Designing an antibody Fv against a Cro/CI family regulator

An arginine, long and positively charged, stood in a loop at the site studied on this Cro/CI family transcriptional regulator from Halieaceae. The binder was an antibody Fv. All structures and binding outcomes here were computed, and none was checked by experiment.

Target sequence: MSVDEVIRYFGNNASAAARALNTTPHNIYRWRREGQVPRGRQYELHLKTRGELQADGFDPDADYLAIGRTLAQ

Starting Fv: VH: EVQLVESGGGLVQPGGSLRLSCAASGFTFDSYSMHWVRQAPGKGLEWVASISFSSGSTSYADSVKGRFTISADTSKNTAYLQMNSLRAEDTAVYYCARREVNVIGGIVSLTLGYWGQGTLVTVSS VL: DIQMTQSPSSLSASVGDRVTITCRASQSNIFSDLAWYQQKPGKAPKLLIYSATTLQSGVPSRFSGSRSGTDFTLTISSLQPEDFATYYCQQNSGYSRWTFGQGTKVELK

In silico complex, binder last:
Amino acid sequence: MSVDEVIRYFGNNASAAARALNTTPHNIYRWRREGQVPRGRQYELHLKTRGELQADGFDPDADYLAIGRTLAQ
Amino acid sequence: EVQLVESGGGLVQPGGSLRLSCAASGFTFDSYSMHWVRQAPGKGLEWVASISFSSGSTSYADSVKGRFTISADTSKNTAYLQMNSLRAEDTAVYYCARREVNVIGGIVSLTLGYWGQGTLVTVSS
Amino acid sequence: DIQMTQSPSSLSASVGDRVTITCRASQSNIFSDLAWYQQKPGKAPKLLIYSATTLQSGVPSRFSGSRSGTDFTLTISSLQPEDFATYYCQQNSGYSRWTFGQGTKVELK
Repeated sequence: MSVDEVIRYFGNNASAAARALNTTPHNIYRWRREGQVPRGRQYELHLKTRGELQADGFDPDADYLAIGRTLAQ
Repeated sequence: EVQLVESGGGLVQPGGSLRLSCAASGFTFDSYSMHWVRQAPGKGLEWVASISFSSGSTSYADSVKGRFTISADTSKNTAYLQMNSLRAEDTAVYYCARREVNVIGGIVSLTLGYWGQGTLVTVSS
Repeated sequence: DIQMTQSPSSLSASVGDRVTITCRASQSNIFSDLAWYQQKPGKAPKLLIYSATTLQSGVPSRFSGSRSGTDFTLTISSLQPEDFATYYCQQNSGYSRWTFGQGTKVELK
């Protein structure tokens, strides 16, 4: 997923995206400048959006988060 | 006002194909996803497929995977369900629904907040 | 996939009755990721409640939702003639599939 996809997913609203991750809009814009959603945040979003946003290089056979399992925090 | 209108249902023989359309109005597609949900006569609701407009990602129920394809044409505000190799058990009213995202206290809630009227697909010899 | 079991499958009630419908999840990890829908004959479902307890905009306040562990409850505090319908719970906390309960038909006696 790209940072722009994340912002779009949450209604073109970086504050909503930040709330979903318990972070700040400042961090969302920093990721946009850096060109990447951090890898751990990609998996967190993959989980929270039930796969509507997908982590880059997601492999359901290799990634233990894919099939009904959650590390919910 | 958000509106969803399904079309393309009808009578088809087993092994046949049909393409359903969901024409949408009253919103821009880029931050939503569209779902297809079906209901066999006298039965409950069954989720079929989804497409995210923000990422283009798709998902399918096991009962339709490999036979059905969900797609969208955002220039026409329309989602599609291509149904191939149809079976008698695919007989149902097919609804399209827009997925809503609500974020409350770090919790992301996904629901089907807007639904079309449905279109009937009958698979019979 | 997470199975949702509704009870009862049907009930008959009078106008003014308090009606309670229960939905039980097959797994404990769905938390509050549950919605309730109302469907009248020949109509599309209508969202009533999301996040187990949050009332959708425009839904009358006589509808409410609650959660206790894996048991979710829809309550109609005073049944009205327009409330006879079939009610479905729905979960989407699993990674792959949206699942509905089998439905509860509320018939006006």

H: and L: mark the binder's heavy and light chains, and residues without a prefix belong to the target. Numbering runs sequentially along each chain. Each candidate was made from, and compared with, the best design so far, called the parent.

1. With H:Gly106 to Ile, engagement with the target was predicted to be enhanced. The glycine, in CDR-H3, had offered only a backbone hydrogen bond to Lys48. Isoleucine kept that bond and rested against Asn22, so the gain probably came from added packing where there had been no side chain. The edit was carried forward.

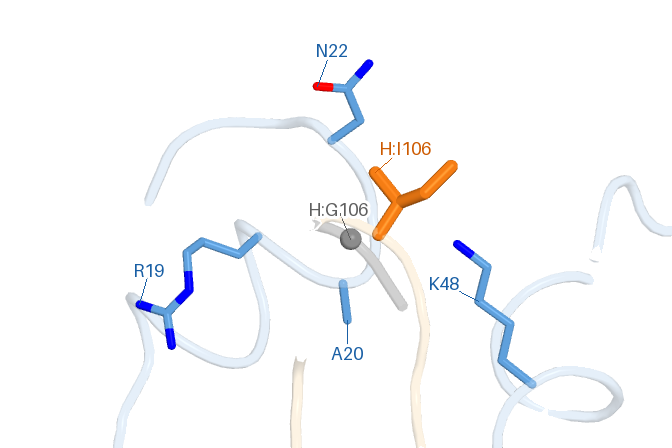
H:Gly106 to Ile near target Arg19, Ala20, Asn22 and Lys48, with the old side chain gray, the new one orange and the target's residues blue. Only one of the repeated predictions is pictured each time, with dashes for its possible hydrogen bonds; the text counts only contacts that most of the models share.

2. H:Leu110 to Thr appeared to improve modelled binding. This CDR-H3 leucine had lain against Arg50, whereas threonine only grazed Tyr9, Arg50 and Glu52. Elsewhere, H:Ser31 met Arg8, H:Val103 met Ala16 and L:Tyr95 hydrogen-bonded to His46, while H:Ser55 lost its bond to the Glu52 backbone. A smaller, polar residue may have let the surrounding loops settle. This became the parent.

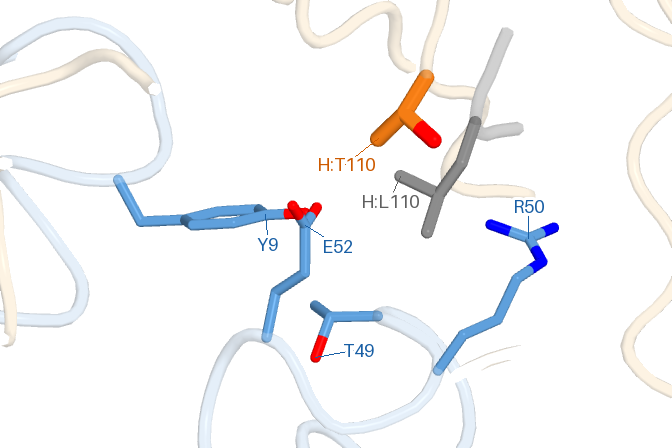
H:Leu110 to Thr, with target Tyr9, Thr49, Arg50 and Glu52.

3. For the L:Gly94 to Asp variant, the computed strength of binding shrank sharply. The glycine, in CDR-L3, had just brushed Arg50, and the variant could not be placed reliably on the target. Aspartate might have been expected to pair with the arginine, so that contact did not explain the loss. Partly burying a negative charge may have been costly. The edit was dropped.

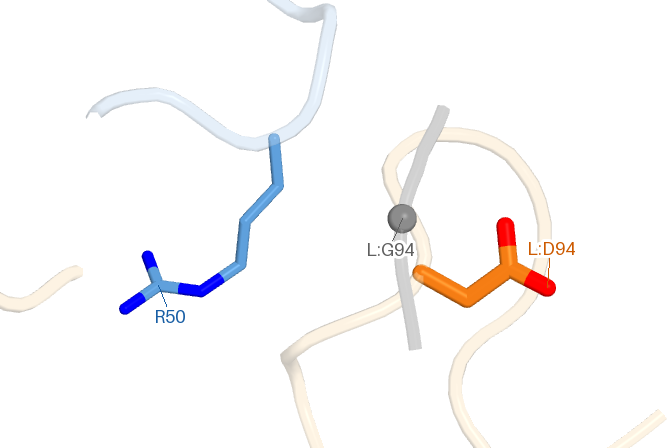
L:Gly94 to Asp, laid onto the parent's pose beside target Arg50.

4. The predicted outcome of H:Val101 to Tyr was a large loss of binding. This CDR-H3 valine had nestled against the rings of Tyr9 and Phe10, and no dependable pose emerged without it. The spot seemed to suit a compact nonpolar group, with little room for another ring. The parent stood.

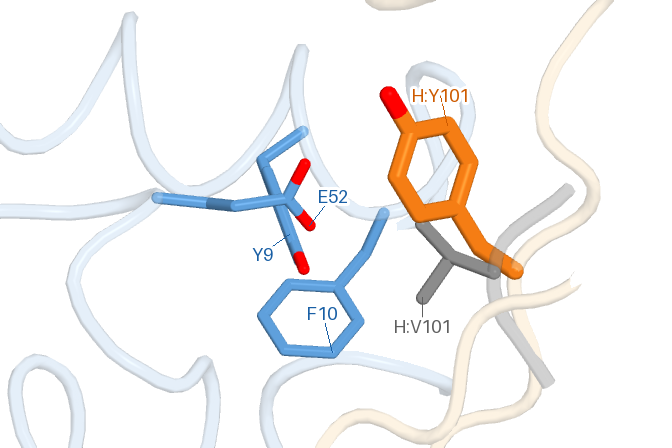
H:Val101 to Tyr, laid onto the parent's pose near target Tyr9, Phe10 and Glu52.

5. With H:Asp30 to Asn, L:Gly94 to Ala and L:Tyr95 to Phe, affinity was estimated to be far below the parent's. H:Asp30, in CDR-H1, had leaned on Arg8, and L:Gly94 had skimmed Arg50. L:Tyr95 had hydrogen-bonded to His46, paired backbones with Arg50 and covered Gly51. The edits removed a charge, a flexible glycine and a hydroxyl at once, so the lack of a reliable pose could not be assigned to any one. None was kept.

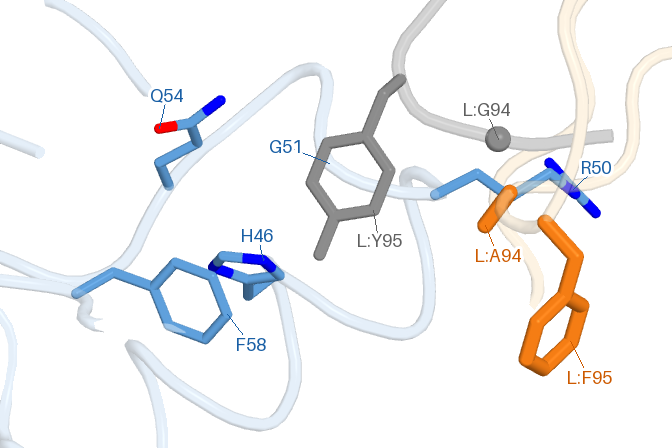
L:Tyr95 to Phe and L:Gly94 to Ala, laid onto the parent's pose near target His46, Arg50 and Gly51.

6. Applied to this binder, H:Val108 to Tyr was predicted to be highly detrimental. The valine, in CDR-H3, had fitted against Phe10 and Lys48 while its backbone hydrogen-bonded to Arg50. The variant found no convincing position on the target. A bulky ring probably crowded this space and may have pushed the backbone out of reach. Valine stayed.

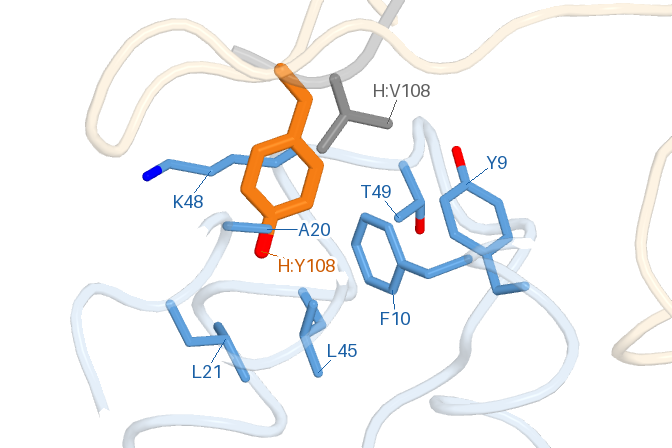
H:Val108 to Tyr among target Tyr9, Phe10, Ala20, Lys48 and Thr49.

7. With H:Arg99 to Gly, the modelled engagement was severely impaired. This arginine, at the base of CDR-H3, had stretched along Tyr9 and formed a salt bridge with Glu52. Glycine could supply neither the packing nor the charge, and it may also have loosened the loop. The pose became uncertain, and the edit was discarded.

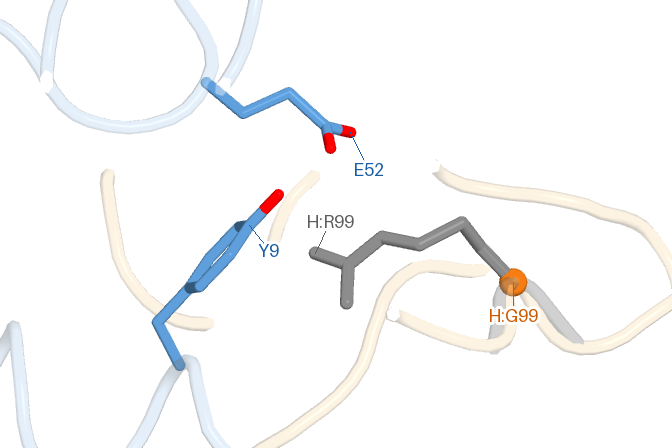
H:Arg99 to Gly, laid onto the parent's pose with target Tyr9 and Glu52.

8. Together, H:Ser54 to Thr, H:Ser55 to Leu and L:Tyr95 to Ser appeared to impair predicted binding greatly. The CDR-H2 serines had lain loosely near Glu5. Afterwards H:Thr54 grazed Glu52 and Leu53, and H:Leu55 rested on Glu52 and Gln54. L:Ser95 gave up the tyrosine's hydrogen bonds and its packing on Gly51. H:Thr110 gained a bond to Arg50, while L:Ser96 lost one to Glu52. Removing the ring was a plausible cause, but it was not tested alone. The parent was retained.

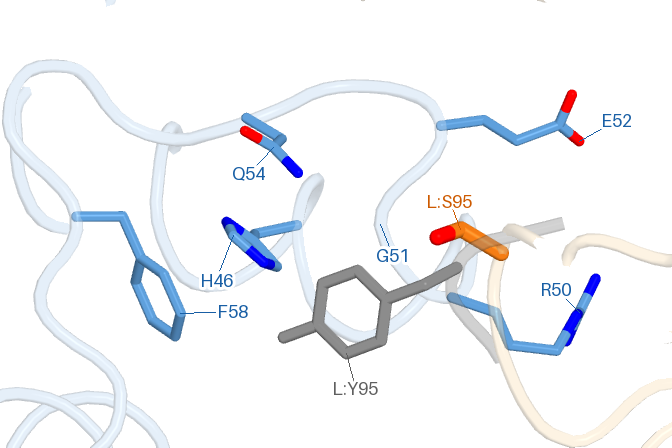
L:Tyr95 to Ser near target His46, Arg50, Gly51 and Glu52.

9. For the H:Thr110 to Val variant, the expected strength of binding fell steeply. Threonine had only light contact with Tyr9, Arg50 and Glu52, yet its replacement left no trustworthy pose. Valine has almost the same shape, with a methyl in place of the hydroxyl, which suggested that polarity mattered beside these charged residues. Threonine stayed.

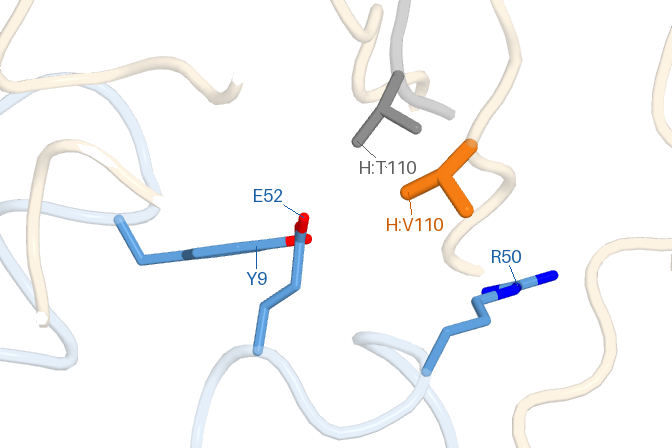
H:Thr110 to Val, with target Tyr9, Arg50 and Glu52.

10. The computed outcome of L:Ile30 to Arg was a gain in binding. The isoleucine, in CDR-L1, had scarcely reached Leu71, and the arginine made no lasting contact with the target. Its neighbour L:Phe31, however, now pressed against Lys48. The edited residue's own contacts did not explain the gain, which may have come from a shift in the loop. This candidate became the parent.

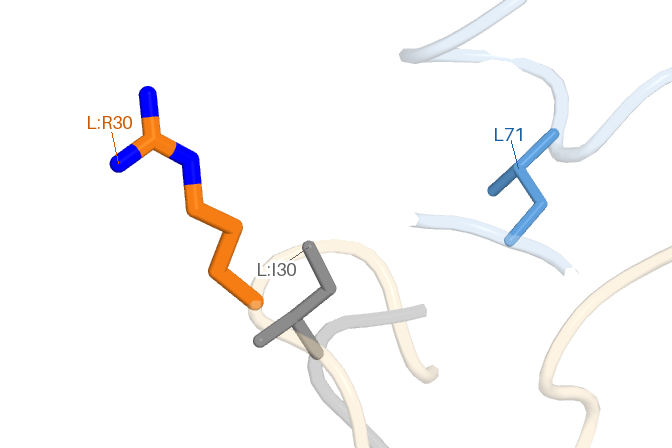
L:Ile30 to Arg beside target Leu71.

11. The H:Ser55 to Asn variant's affinity was estimated to be close to the parent's. Serine had hardly touched Glu5. Asparagine lay against it and hydrogen-bonded both to it and to the Glu52 backbone, while H:Ser54 met Arg8. Such bonds may merely have replaced bonds to water, leaving little net benefit. The edit was not adopted.

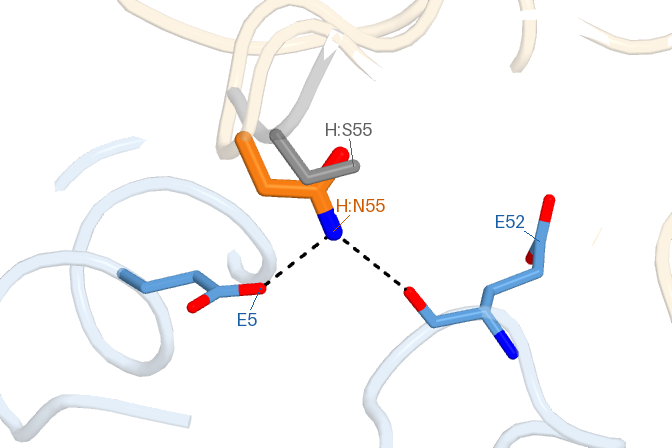
H:Ser55 to Asn, with target Glu5 and Glu52.

12. H:Ser33 to Leu was predicted to be detrimental to binding. Both the old and the new CDR-H1 residue made only glancing contact with Glu52, so the contacts gave no clear reason. A larger, greasy side chain may have been a poor neighbour for the carboxylate. Serine was kept.

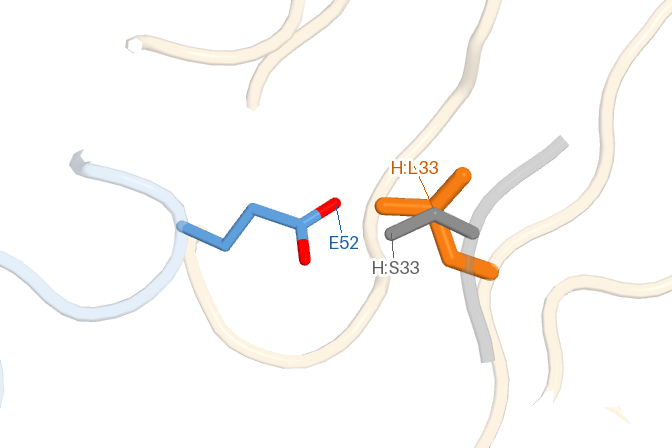
H:Ser33 to Leu beside target Glu52.

13. With H:Thr110 to Leu, a return to the starting residue, predicted engagement was strongly impaired. In this parent the threonine hydrogen-bonded to Arg50. Leucine traded that bond for packing against Thr49 and Arg50, and both the H:Val103 contact with Ala16 and the L:Tyr95 bond to His46 disappeared. As with valine, a nonpolar residue seemed unable to stand in for the hydroxyl. The parent was unchanged.

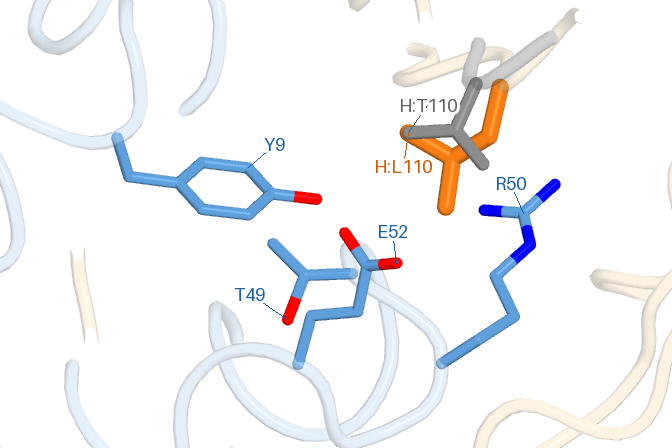
H:Thr110 to Leu, with target Tyr9, Thr49, Arg50 and Glu52.

14. The combination of L:Asn29 to Gln, L:Ser93 to Ala and L:Gly94 to Met appeared to improve computed binding. Where glycine had just brushed Arg50, methionine spread across His46, Leu47, Arg50, Gly51 and Leu71. L:Gln29 rested on Leu71, giving up the asparagine's bonds to the Thr70 and Leu71 backbone, and L:Ala93 remained marginal. L:Arg30 now lay against Thr70 and Leu71 and paired backbones with the latter, while L:Tyr95 lost its bonds to His46 and Arg50. A flexible, nonpolar methionine plausibly suited this patch better than aspartate had, though no edit could be credited alone. All three were carried forward.

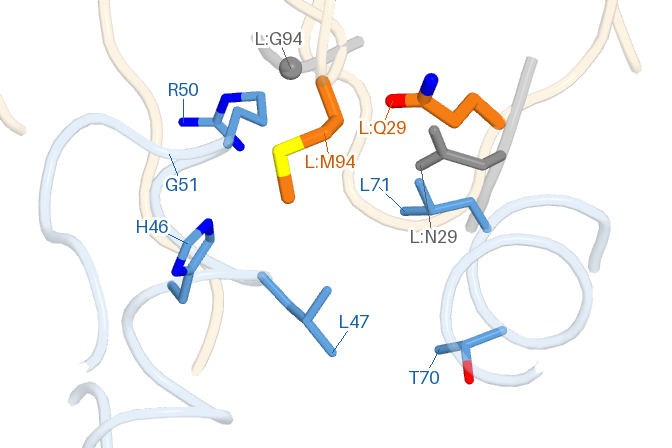
L:Gly94 to Met and L:Asn29 to Gln, with target His46, Leu47, Arg50, Gly51, Thr70 and Leu71.

15. For the variant with H:Val108 to Ile, L:Arg30 to Lys and L:Asp33 to Ala, modelled binding weakened greatly. Isoleucine kept the valine's contacts and added Ala20. Lysine held on to Leu71 but lost Thr70 and Gln73, and alanine removed an acidic CDR-L1 side chain from Arg50. L:Tyr95 recovered its earlier contacts, but H:Ile106 let go of Asn22 and Lys48, and L:Met94 left His46. With losses on both chains, the cause could not be isolated. The set was dropped.

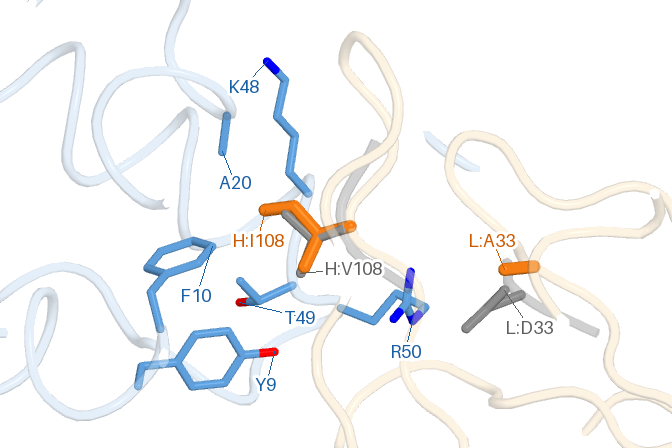
H:Val108 to Ile and L:Asp33 to Ala, with target Phe10, Ala20, Lys48 and Arg50.

16. The predicted outcome of H:Val101 to Asp was a severe loss of binding. The valine's packing against Tyr9 and Phe10 gave way to an unreliable pose. Aspartate is small, but its charge was probably unwelcome against aromatic rings. Taken with the tyrosine result, this suggested that both size and nonpolar character counted. Valine stayed.

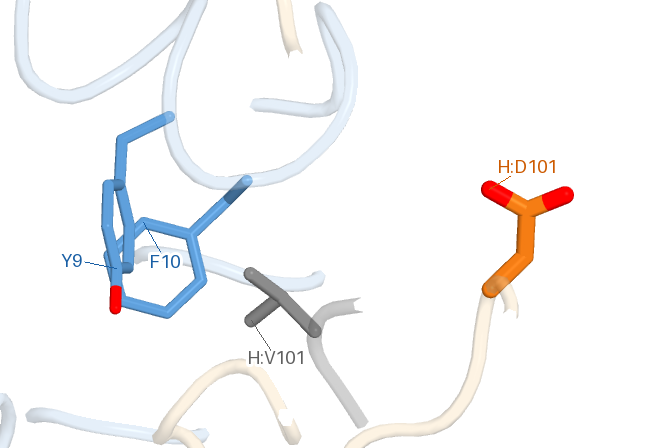
H:Val101 to Asp, laid onto the parent's pose with target Tyr9 and Phe10.

17. With L:Gln29 to Thr, L:Arg30 to Ile and L:Arg97 to Leu, affinity was estimated to be lower than the parent's. None of the new residues held steady contact. L:Gln29 had rested on Leu71, L:Arg30 had engaged Thr70, Leu71 and Gln73, and L:Arg97, in CDR-L3, had skimmed Arg50 and Glu52. L:Phe31 picked up Leu71, but L:Met94 lost it along with His46. The result agreed with the earlier preference for arginine at L:30, although the other edits may have contributed. None was kept.

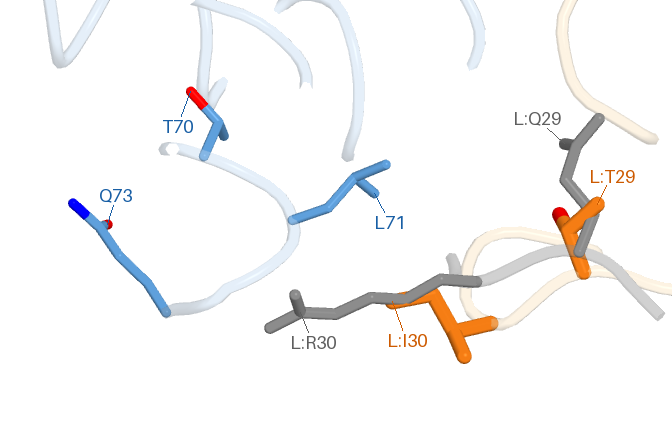
L:Arg30 to Ile and L:Gln29 to Thr, with target Thr70, Leu71 and Gln73.

18. Applied alone, L:Tyr95 to Phe was predicted to be neutral for binding. In this parent the tyrosine only grazed Phe58, Ile67 and Leu71, with no bond to His46 left to lose. Phenylalanine settled against Tyr64, Ile67 and Leu71, while L:Arg30 slipped off Thr70, and these changes may have cancelled out. The parent was retained.

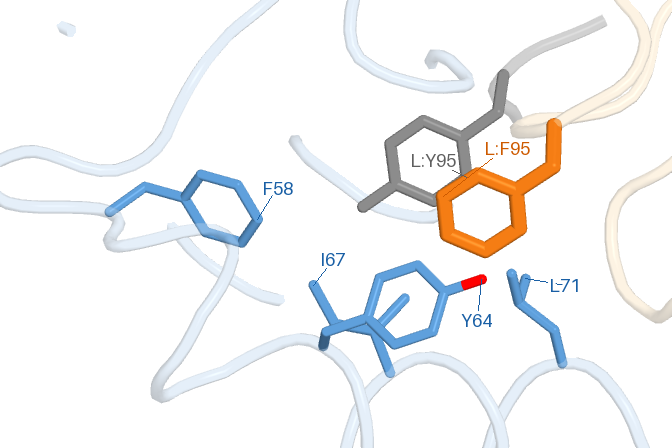
L:Tyr95 to Phe, with target Phe58, Tyr64, Ile67 and Leu71.

Candidate 14 was the best design overall, with a confidently modelled interface and predicted binding far better than at the start. It carried H:Gly106 to Ile, H:Leu110 to Thr, L:Asn29 to Gln, L:Ile30 to Arg, L:Ser93 to Ala and L:Gly94 to Met.

Final Fv: VH: EVQLVESGGGLVQPGGSLRLSCAASGFTFDSYSMHWVRQAPGKGLEWVASISFSSGSTSYADSVKGRFTISADTSKNTAYLQMNSLRAEDTAVYYCARREVNVIGIIVSTTLGYWGQGTLVTVSS VL: DIQMTQSPSSLSASVGDRVTITCRASQSQRFSDLAWYQQKPGKAPKLLIYSATTLQSGVPSRFSGSRSGTDFTLTISSLQPEDFATYYCQQNAMYSRWTFGQGTKVELK

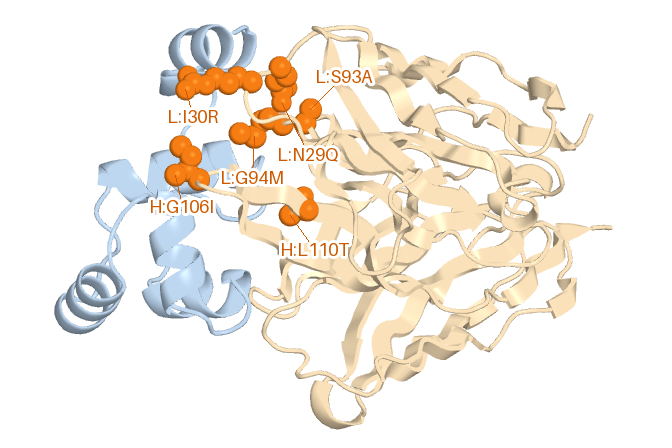
The whole final complex, with the target pale blue, the binder pale orange and the side chains that differ from the start as orange spheres.

The predictions favored a binder that surrounded Arg50 with both chains. H:Thr110 hydrogen-bonded to it, as did the backbones of H:Val108 and L:Phe31, while L:Asp33 and L:Met94 lay against it. Nearby, the models favored compact nonpolar residues at H:101 and H:108 against the Tyr9 and Phe10 patch, which H:Val103 also touched. They also preferred arginine at H:99 opposite Glu52 and isoleucine over glycine at H:106 beside Asn22. On the light chain, they favored arginine at L:30 near Thr70, Leu71 and Gln73 and, as part of a group of edits, methionine at L:94 over Leu47 and Leu71.

The predictions argued against tyrosine at H:101 or H:108, aspartate at H:101 or L:94, valine or leucine at H:110, leucine at H:33 and glycine at H:99. Extra hydrogen bonds at H:55 brought no predicted benefit, and in the final setting either tyrosine or phenylalanine served at L:95.